# Side-chain replacements in a minibinder against a DUF1257 protein

The target was a bacterial DUF1257 domain-containing protein.

Target sequence: MSHYSEVMIELTDEGCLVAALGRLGFKGKVEVHREAQPLYGYQGDVRAQKAHIIIRQQHVGRAANDLGFERQPDGKYRVWVSDYDQKYNKYNDAWMGRLKQAYGVEKARAEARKKGYRVSEQKLDDGRIRLVMRR

Starting sequence of the 65-residue minibinder: QKEIETPIMTIPGDNEEGFKEFSKMLDEMIKLEEELKKKGKKPVKVDFILPLPIVPNDDDKKKKQ

Computed backbone of the complex, before any changes:
Amino acid sequence: MSHYSEVMIELTDEGCLVAALGRLGFKGKVEVHREAQPLYGYQGDVRAQKAHIIIRQQHVGRAANDLGFERQPDGKYRVWVSDYDQKYNKYNDAWMGRLKQAYGVEKARAEARKKGYRVSEQKLDDGRIRLVMRR
Amino acid sequence: QKEIETPIMTIPGDNEEGFKEFSKMLDEMIKLEEELKKKGKKPVKVDFILPLPIVPNDDDKKKKQ
């Protein structure tokens, strides 16, 4: 039985977080709940952890556990990712970095659009994202 | 006519404070563009590049019990 590890993130915008997960390959595969719902392990077992944004185990990977994002009272999300999925399905620090980058792109695009900018993006050879903004 | 391109600008951080600062930077760019327009110059579109760092952050893992 693999245990969940808590990963704290500074992300607060639900819409941008869901869109970021879509960029990472989970478009149409993200549950969003008003009330936190239980996470399930590989065997279908209910876990003590709950989350408002959930990617169910069939979408997470081989022999996977549910991936959860639980909104805290301060509006930030904490991430429940199992130790197994971190190690064997690569939900590791690099994956978290890609999630943060995808969220940052979505958040930056949203802020710019509010101010009337048209935004285009380009992935650089080193993996960074360039945002070009015009009004 | 050609657009004026800004220097490369970086989103200050990967947290709420960083995005607030980014929003203020956009406000300053809009203010600058409006001042150029007021002086009768046809503004070239202002381009800037916001490279987002790829940062695995070990502090995000320190909450493990």

All structures described here, and all gains, losses and neutral effects, were estimated by computation rather than measured.

## The binder helix and its flanking contacts

The first mutant carried glutamine in place of Glu16, which grazed target Glu10 and Thr12, and methionine in place of Pro56, which rested against target Asp93. It was predicted to bind worse than the parent sequence, meaning the best design so far, and was dropped. Gln16 hydrogen-bonded to target Thr12, but Met56 found no lasting partner and binder Glu3 lost its packing against target Arg134. These losses may have outweighed the new bond.

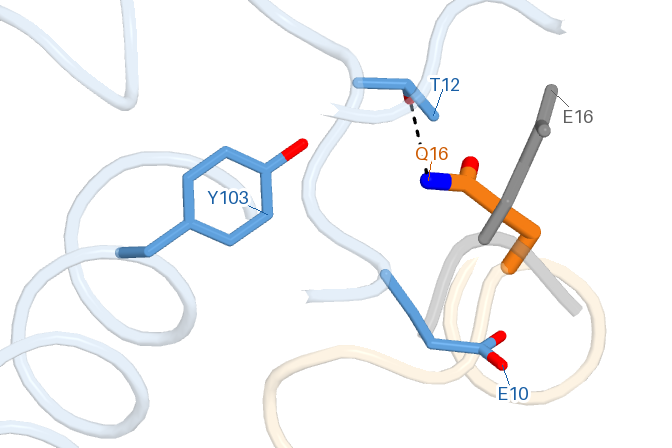
Glutamine in place of Glu16 near target Glu10, Thr12 and Tyr103, with the old side chain gray, the new one orange and target residues blue. In every panel, a dashed line is a polar contact in that particular model; the text counts only contacts that most of the models share.

Next came glutamate in place of Phe19, a helix residue lying against target Tyr103, Gly104 and Lys107, and asparagine in place of Ile49, a strand residue touching target Arg130. When both were introduced, the predicted complex was far weaker. No reliable binding arrangement emerged, so the cost of making two hydrophobic contacts polar could only be inferred.

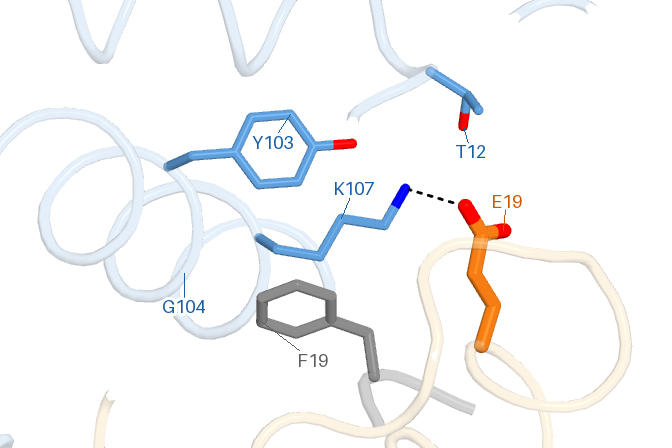
Glutamate in place of Phe19, with target Thr12, Tyr103, Gly104 and Lys107.

Aspartate in place of Glu3 and arginine in place of Lys61 altered salt-bridge partners of target Arg134 and Asp93, respectively, and were joined by phenylalanine in place of Ile49, beside target Arg130. Estimated affinity declined from that of the parent sequence. Phe49 additionally reached target Leu124 and Arg128, but Asp3 disengaged and Arg61 only brushed its partner. Conserving charge was apparently insufficient when side-chain length and shape changed.

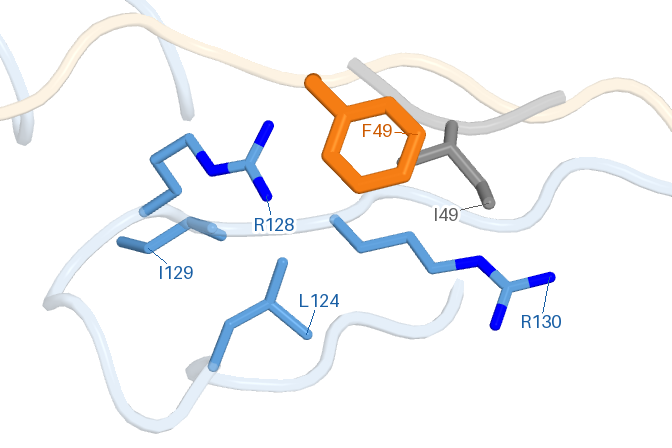
Phenylalanine in place of Ile49 near target Leu124, Arg128 and Arg130, with the old binder superimposed on the new pose.

Another mutant combined tyrosine in place of Phe19, over target Gly104, with proline in place of both Ile30, which contacted target Lys115, Tyr117 and Arg135, and Lys61, the partner of target Asp93. Against the parent sequence, modelled binding was weaker. Tyr19 preserved the ring's contacts, whereas Pro30 hardly reached the target and the salt bridges from binder positions 3 and 61 disappeared. Proline lacks an amide hydrogen and may also have disturbed the helix.

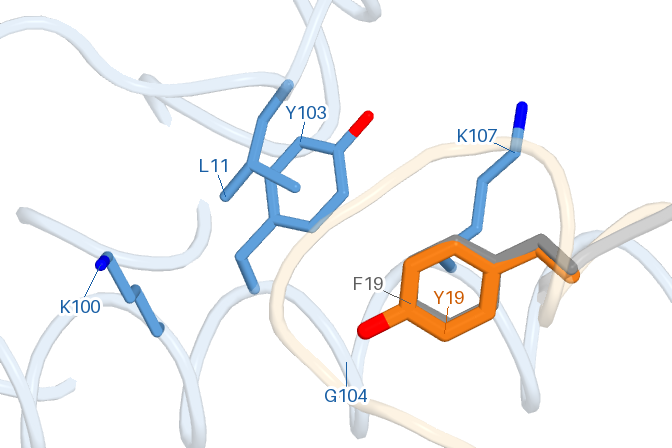
Tyrosine in place of Phe19, with target Tyr103, Gly104 and Lys107.

Phenylalanine in place of Leu26, which nestled against target Ala112, Lys115 and Tyr117, was tested with lysine in place of Pro56, beside target Asp93, and glutamate in place of Asp60, whose backbone bonded to that of target Met8. With these replacements, computed binding came out weaker. Phe26 added target Met133, but Lys56 made only marginal contact and Glu60 lost the backbone bond, suggesting that a loosened loop offset any extra packing.

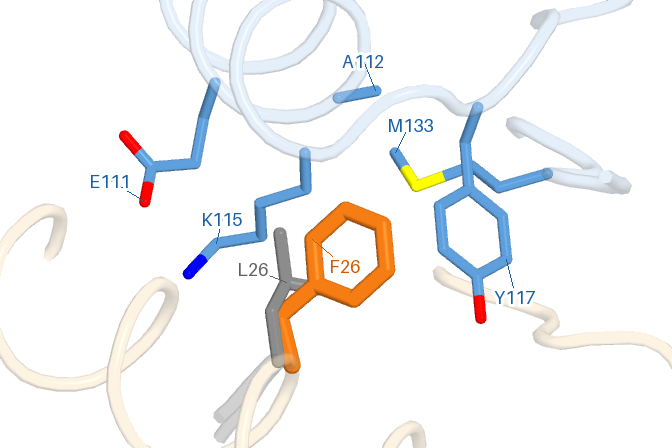
Phenylalanine in place of Leu26, with target Ala112, Lys115, Tyr117 and Met133.

Aspartate in place of Asn15, at the fringe of target Glu10, was paired with leucine in place of Ile49, against target Arg130. Following these replacements, the complex was predicted to be about equally stable, and the parent sequence was retained. Asp15 had no persistent contact, while Leu49 lay across target Leu124, Arg128 and Arg130, a surface that seemed tolerant of another aliphatic shape.

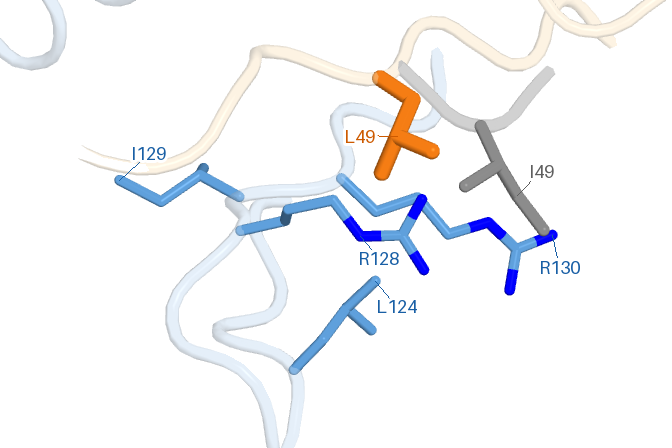
Leucine in place of Ile49 near target Leu124, Arg128 and Arg130, with the old binder superimposed on the new pose.

The next mutant had tryptophan in place of Leu26, which faced target Ala112, Lys115 and Tyr117, and aspartate in place of Leu52, which lightly touched target Gln101 and Arg128. It was predicted to bind far worse and was discarded. Trp26 added target Glu111 and Met133, and Asp52 skirted target Asp126, Gly127 and Arg128. Meanwhile, binder Phe19 lost target Gly104, and binder Glu3 lost target Arg134. The bulky indole may have displaced the helix, or the new carboxylate may have been repelled by target Asp126.

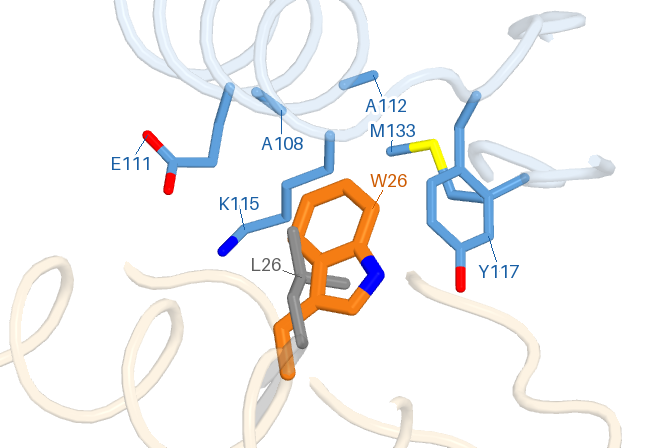
Tryptophan in place of Leu26, with target Glu111, Ala112, Lys115, Tyr117 and Met133.

Glutamine in place of Phe22, which covered target Ala108, Glu111 and Met133, was combined with aspartate in place of Ile30, against target Lys115, Tyr117 and Arg135, and valine in place of Lys63, against target Glu6. When these were introduced, the modelled complex was much weaker. The binder could not be placed with confidence; erosion of the helix's hydrophobic face was a plausible but unisolated cause.

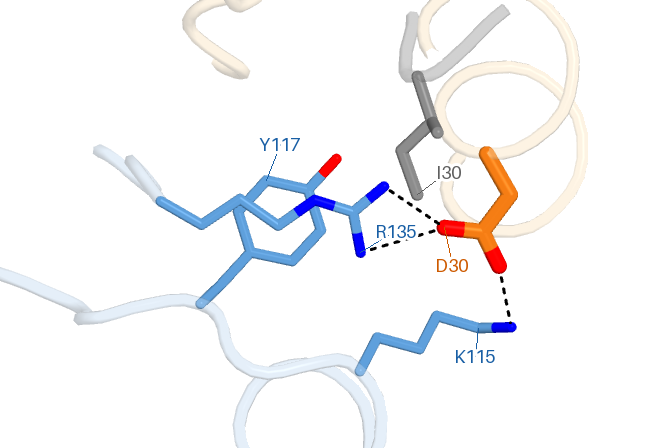
Aspartate in place of Ile30, with target Lys115, Tyr117 and Arg135.

## The helix face and the surrounding loops

Lysine in place of Asp14 and threonine in place of Lys64 changed two peripheral residues, the former grazing target Glu10, Leu11 and Lys100 and the latter target Glu6. Estimated affinity showed no real departure from the parent sequence, which was kept. Lys14 still only brushed target Glu10, while Thr64 met target Trp80 and binder Leu50 met target Gln101. The added packing brought no evident benefit.

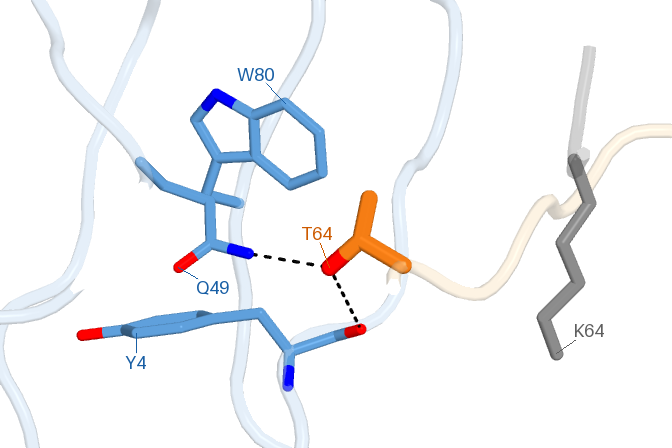
Threonine in place of Lys64 near target Tyr4, Gln49 and Trp80, with the old binder superimposed on the new pose.

Lysine in place of Phe19 removed the ring from target Tyr103, Gly104 and Lys107, and came with alanine in place of Pro51, which scarcely reached target Arg128. Relative to the parent sequence, predicted binding was weaker. The binder shifted, Ala51 settled against target Arg128, and Lys19 kept only target Lys107. A flexible, charged chain was probably a poor cover for the flat surface over a glycine.

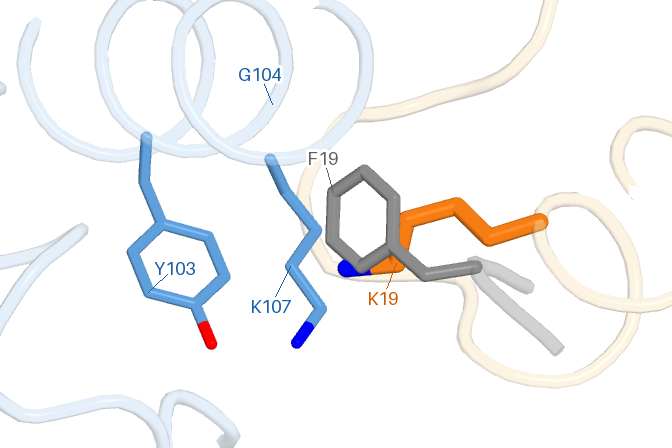
Lysine in place of Phe19, with target Tyr103, Gly104 and Lys107.

Threonine in place of Glu16, loosely apposed to target Glu10 and Thr12, accompanied tryptophan in place of Asp27, which formed a salt bridge with target Lys115. With this pair, computed binding came out far weaker. Thr16 remained marginal, and Trp27 lay against the lysine without balancing its charge. Loss of the ion pair was a likely contributor, despite contacts gained elsewhere.

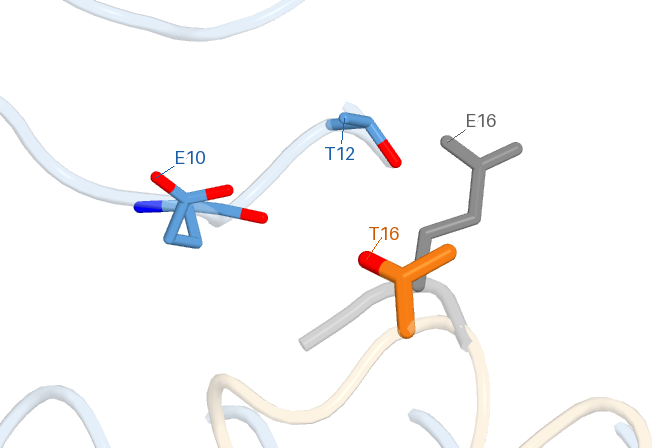
Threonine in place of Glu16, with target Glu10 and Thr12.

Tyrosine in place of Phe22, the ring on target Ala108, Glu111 and Met133, was tested with aspartate in place of Ile54, a loop residue without a stable target contact. Following these replacements, the predicted complex was more stable, and this mutant became the parent sequence. Tyr22 kept the packing and hydrogen-bonded to the backbone of target Ala108, while binder Leu50 gained target Gln101. Asp54 remained unengaged. The new bond may have helped, as may a polar residue at an apparently exposed position.

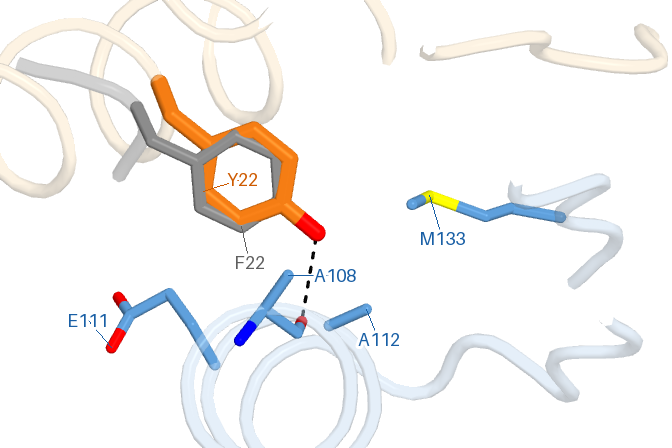
Tyrosine in place of Phe22, with target Ala108, Glu111, Ala112 and Met133.

On this background, glutamate in place of Phe19, then touching target Gly104 and Lys107, was combined with isoleucine in place of Pro51, which had no regular partner. The mutant was predicted to bind far worse and was dropped. Ile51 reached target Arg128 and Arg130, but Glu19 retained only target Lys107. The binder moved, and its Glu16 and Ser23 lost hydrogen bonds to target Thr12 and Lys115, consistent with the phenyl ring helping to seat the helix.

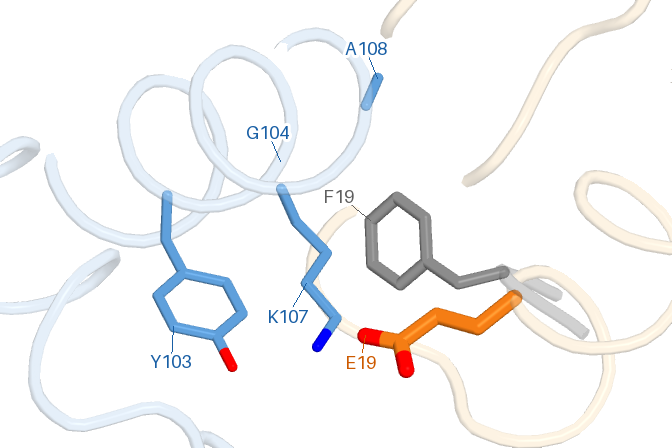
Glutamate in place of Phe19, with target Tyr103, Gly104, Lys107 and Ala108.

The following mutant carried asparagine in place of Asp14, which grazed target Lys100; serine in place of Glu16, then hydrogen-bonded to target Thr12; and valine in place of Ile49, then spanning target Leu124, Arg128 and Arg130. When these were introduced, the modelled complex was tighter, and all three entered the parent sequence. Asn14 bonded to the backbone of target Lys100, Ser16 bonded to target Glu10, and Val49 preserved the strand's packing. Binder Phe19 also gained target Ala108, and binder Pro56 gained target Val7 and Met96. Exchanging two acids near target Glu10 for neutral hydrogen-bond donors may have been favorable, although no replacement was isolated.

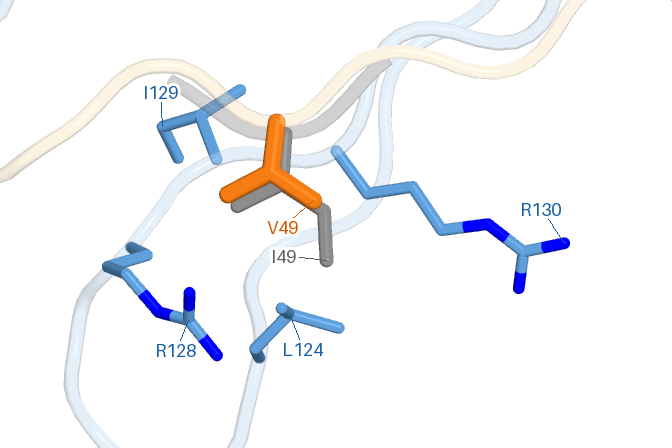
Valine in place of Ile49, with target Leu124, Arg128, Ile129 and Arg130.

## The paired strands and neighboring positions

Serine in place of Val44, at the edge of target Met133 and Arg134, was paired with glutamine in place of Lys64, which now touched target Trp80 and shared a backbone hydrogen bond with target Tyr4. Estimated affinity stayed about level with the parent sequence, and neither was adopted. Ser44 remained peripheral and Gln64 kept both interactions, probably because neither required a charge. A salt bridge gained with target Arg135 may have balanced one lost with target Arg134.

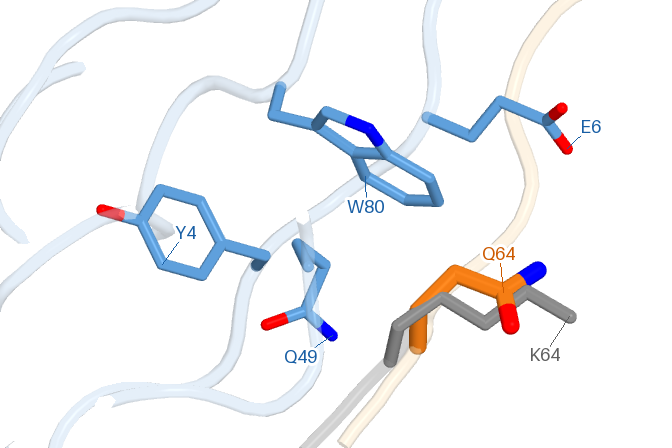
Glutamine in place of Lys64, with target Tyr4, Glu6, Gln49 and Trp80.

Glutamate in place of Phe19, now seated on target Gly104, Lys107 and Ala108, was next combined with proline in place of Val55, beside target Asp93. Compared with the parent sequence, predicted binding was much weaker. Glu19 formed a hydrogen bond with target Tyr103 and a salt bridge with target Lys107, and Pro55 met target Ala94, but binder Asn14 lost its bond to target Lys100. Even with polar partners, a carboxylate seemed unable to substitute for the ring.

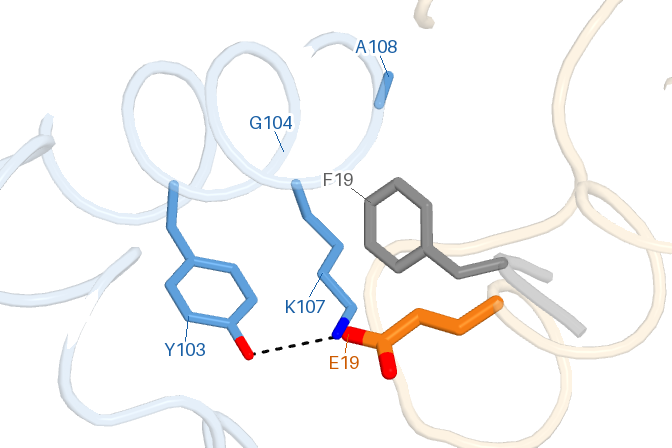
Glutamate in place of Phe19, shown among target Tyr103, Gly104, Lys107 and Ala108.

Glutamate in place of Phe48 and isoleucine in place of Leu50 changed residues whose backbones paired with target Leu131 and Ile129; the former also covered target Met133, and the latter target Gly104 and Val105. Glycine in place of Leu52, against target Gly127 and Arg128, completed the mutant. With these replacements, computed binding came out far weaker. No dependable pose was available to explain this, but lost hydrophobic bulk and greater flexibility could have undermined strand pairing.

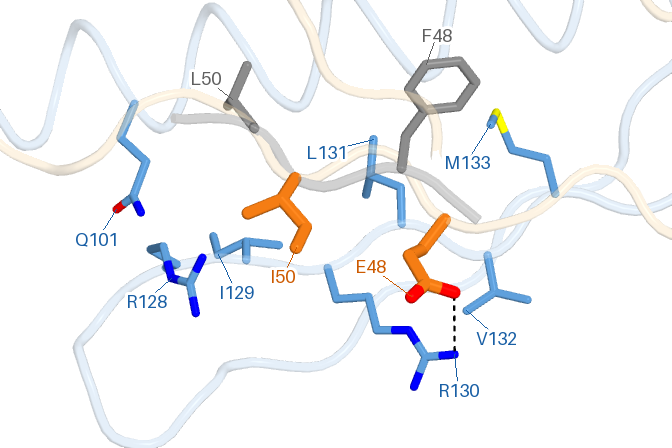
Isoleucine in place of Leu50 and glutamate in place of Phe48, with target Gln101 and Arg128 through Met133.

Isoleucine in place of Val46, which touched target Tyr117 and paired with the backbone of target Met133, came with threonine in place of Pro53, against target Gly97, Lys100 and Gln101, and proline in place of Val55, against target Asp93. Following these replacements, the complex was expected to be about as stable, and the parent sequence stood. Ile46 reproduced the valine's contacts, Thr53 kept only target Lys100, and Pro55 disengaged. New interactions of binder Glu33 with target Tyr117 and Arg135 may have compensated.

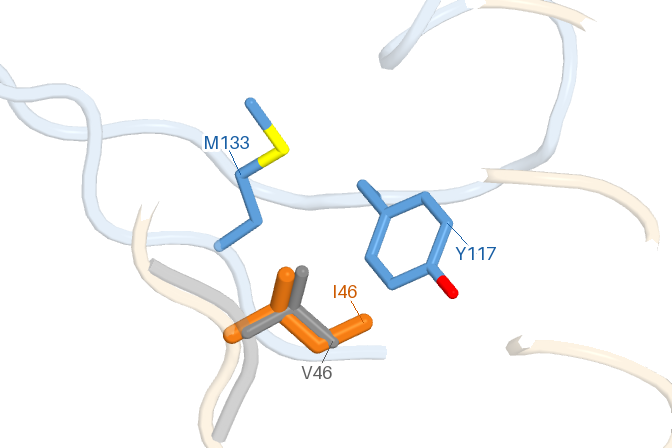
Isoleucine in place of Val46, with target Tyr117 and Met133.

Isoleucine in place of Val46, beside target Tyr117 and Met133, was also tested with glycine in place of Asn14, bonded to target Lys100, and valine in place of Leu52, against target Gly127 and Arg128. This mutant was predicted to bind far worse and was rejected. Ile46 and Val52 kept their predecessors' partners, but Gly14 lost its bond, and binder contacts with target Val7, Asp93 and Leu124 were also lost. Since Ile46 had been tolerated in the preceding mutant, the two loop replacements were the likelier causes.

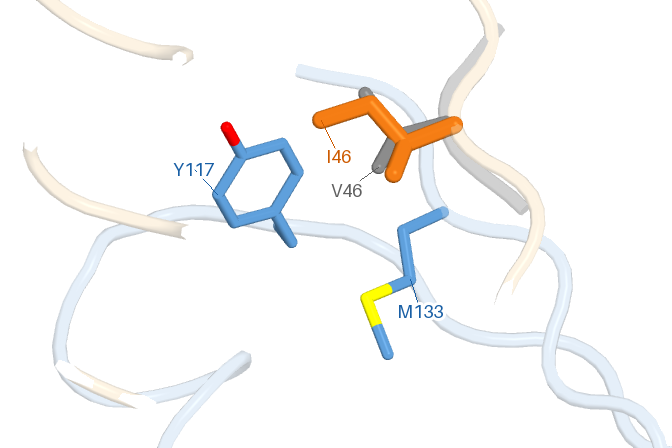
Isoleucine in place of Val46, shown beside target Tyr117 and Met133.

## The interface as a whole

The best design carried Asn14, Ser16, Tyr22, Val49 and Asp54. It was predicted to bind far better than the starting sequence, through a confidently modelled interface.

Final sequence: QKEIETPIMTIPGNNSEGFKEYSKMLDEMIKLEEELKKKGKKPVKVDFVLPLPDVPNDDDKKKKQ

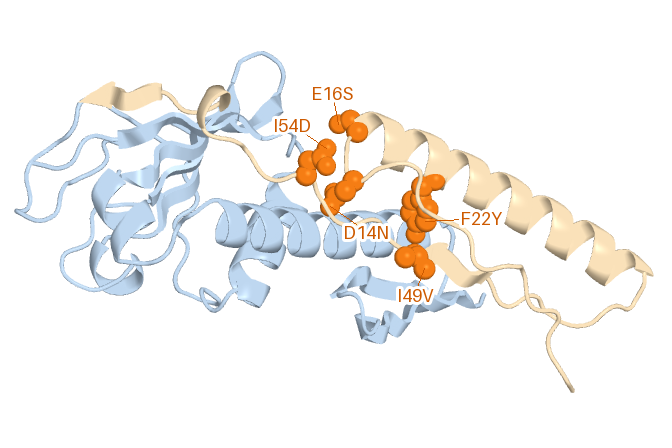
The final complex, with the target pale blue, the binder pale orange and side chains differing from the start as orange spheres.

The predictions favored a hydrophobic helix face along target Gly104 to Tyr117, with phenylalanine at binder position 19, tyrosine at 22, and medium-sized aliphatic residues at 26 and 30. An acid at 27 complemented target Lys115, while neutral hydrogen-bonding residues at 14 and 16 suited target Lys100 and Glu10. Alongside, binder Val46, Phe48 and Leu50 supplied hydrophobic packing and backbone pairing with target Ile129 to Met133, supported by an aliphatic residue at 49 and leucine at 52. Further along the binder, Pro56 packed against the target, Lys61 formed a salt bridge with target Asp93, and a second strand paired with target Tyr4 and Glu6.

The predictions most consistently disfavored charge at binder position 19. Less certainly, because replacements always came in groups, they argued against nonaromatic polar residues at 22 and 48, aspartate or proline at 30, tryptophan at 26 or 27, glycine at 14, and smaller or acidic residues at 52. Overall, they favored adding hydrogen bonds while leaving the central hydrophobic packing intact.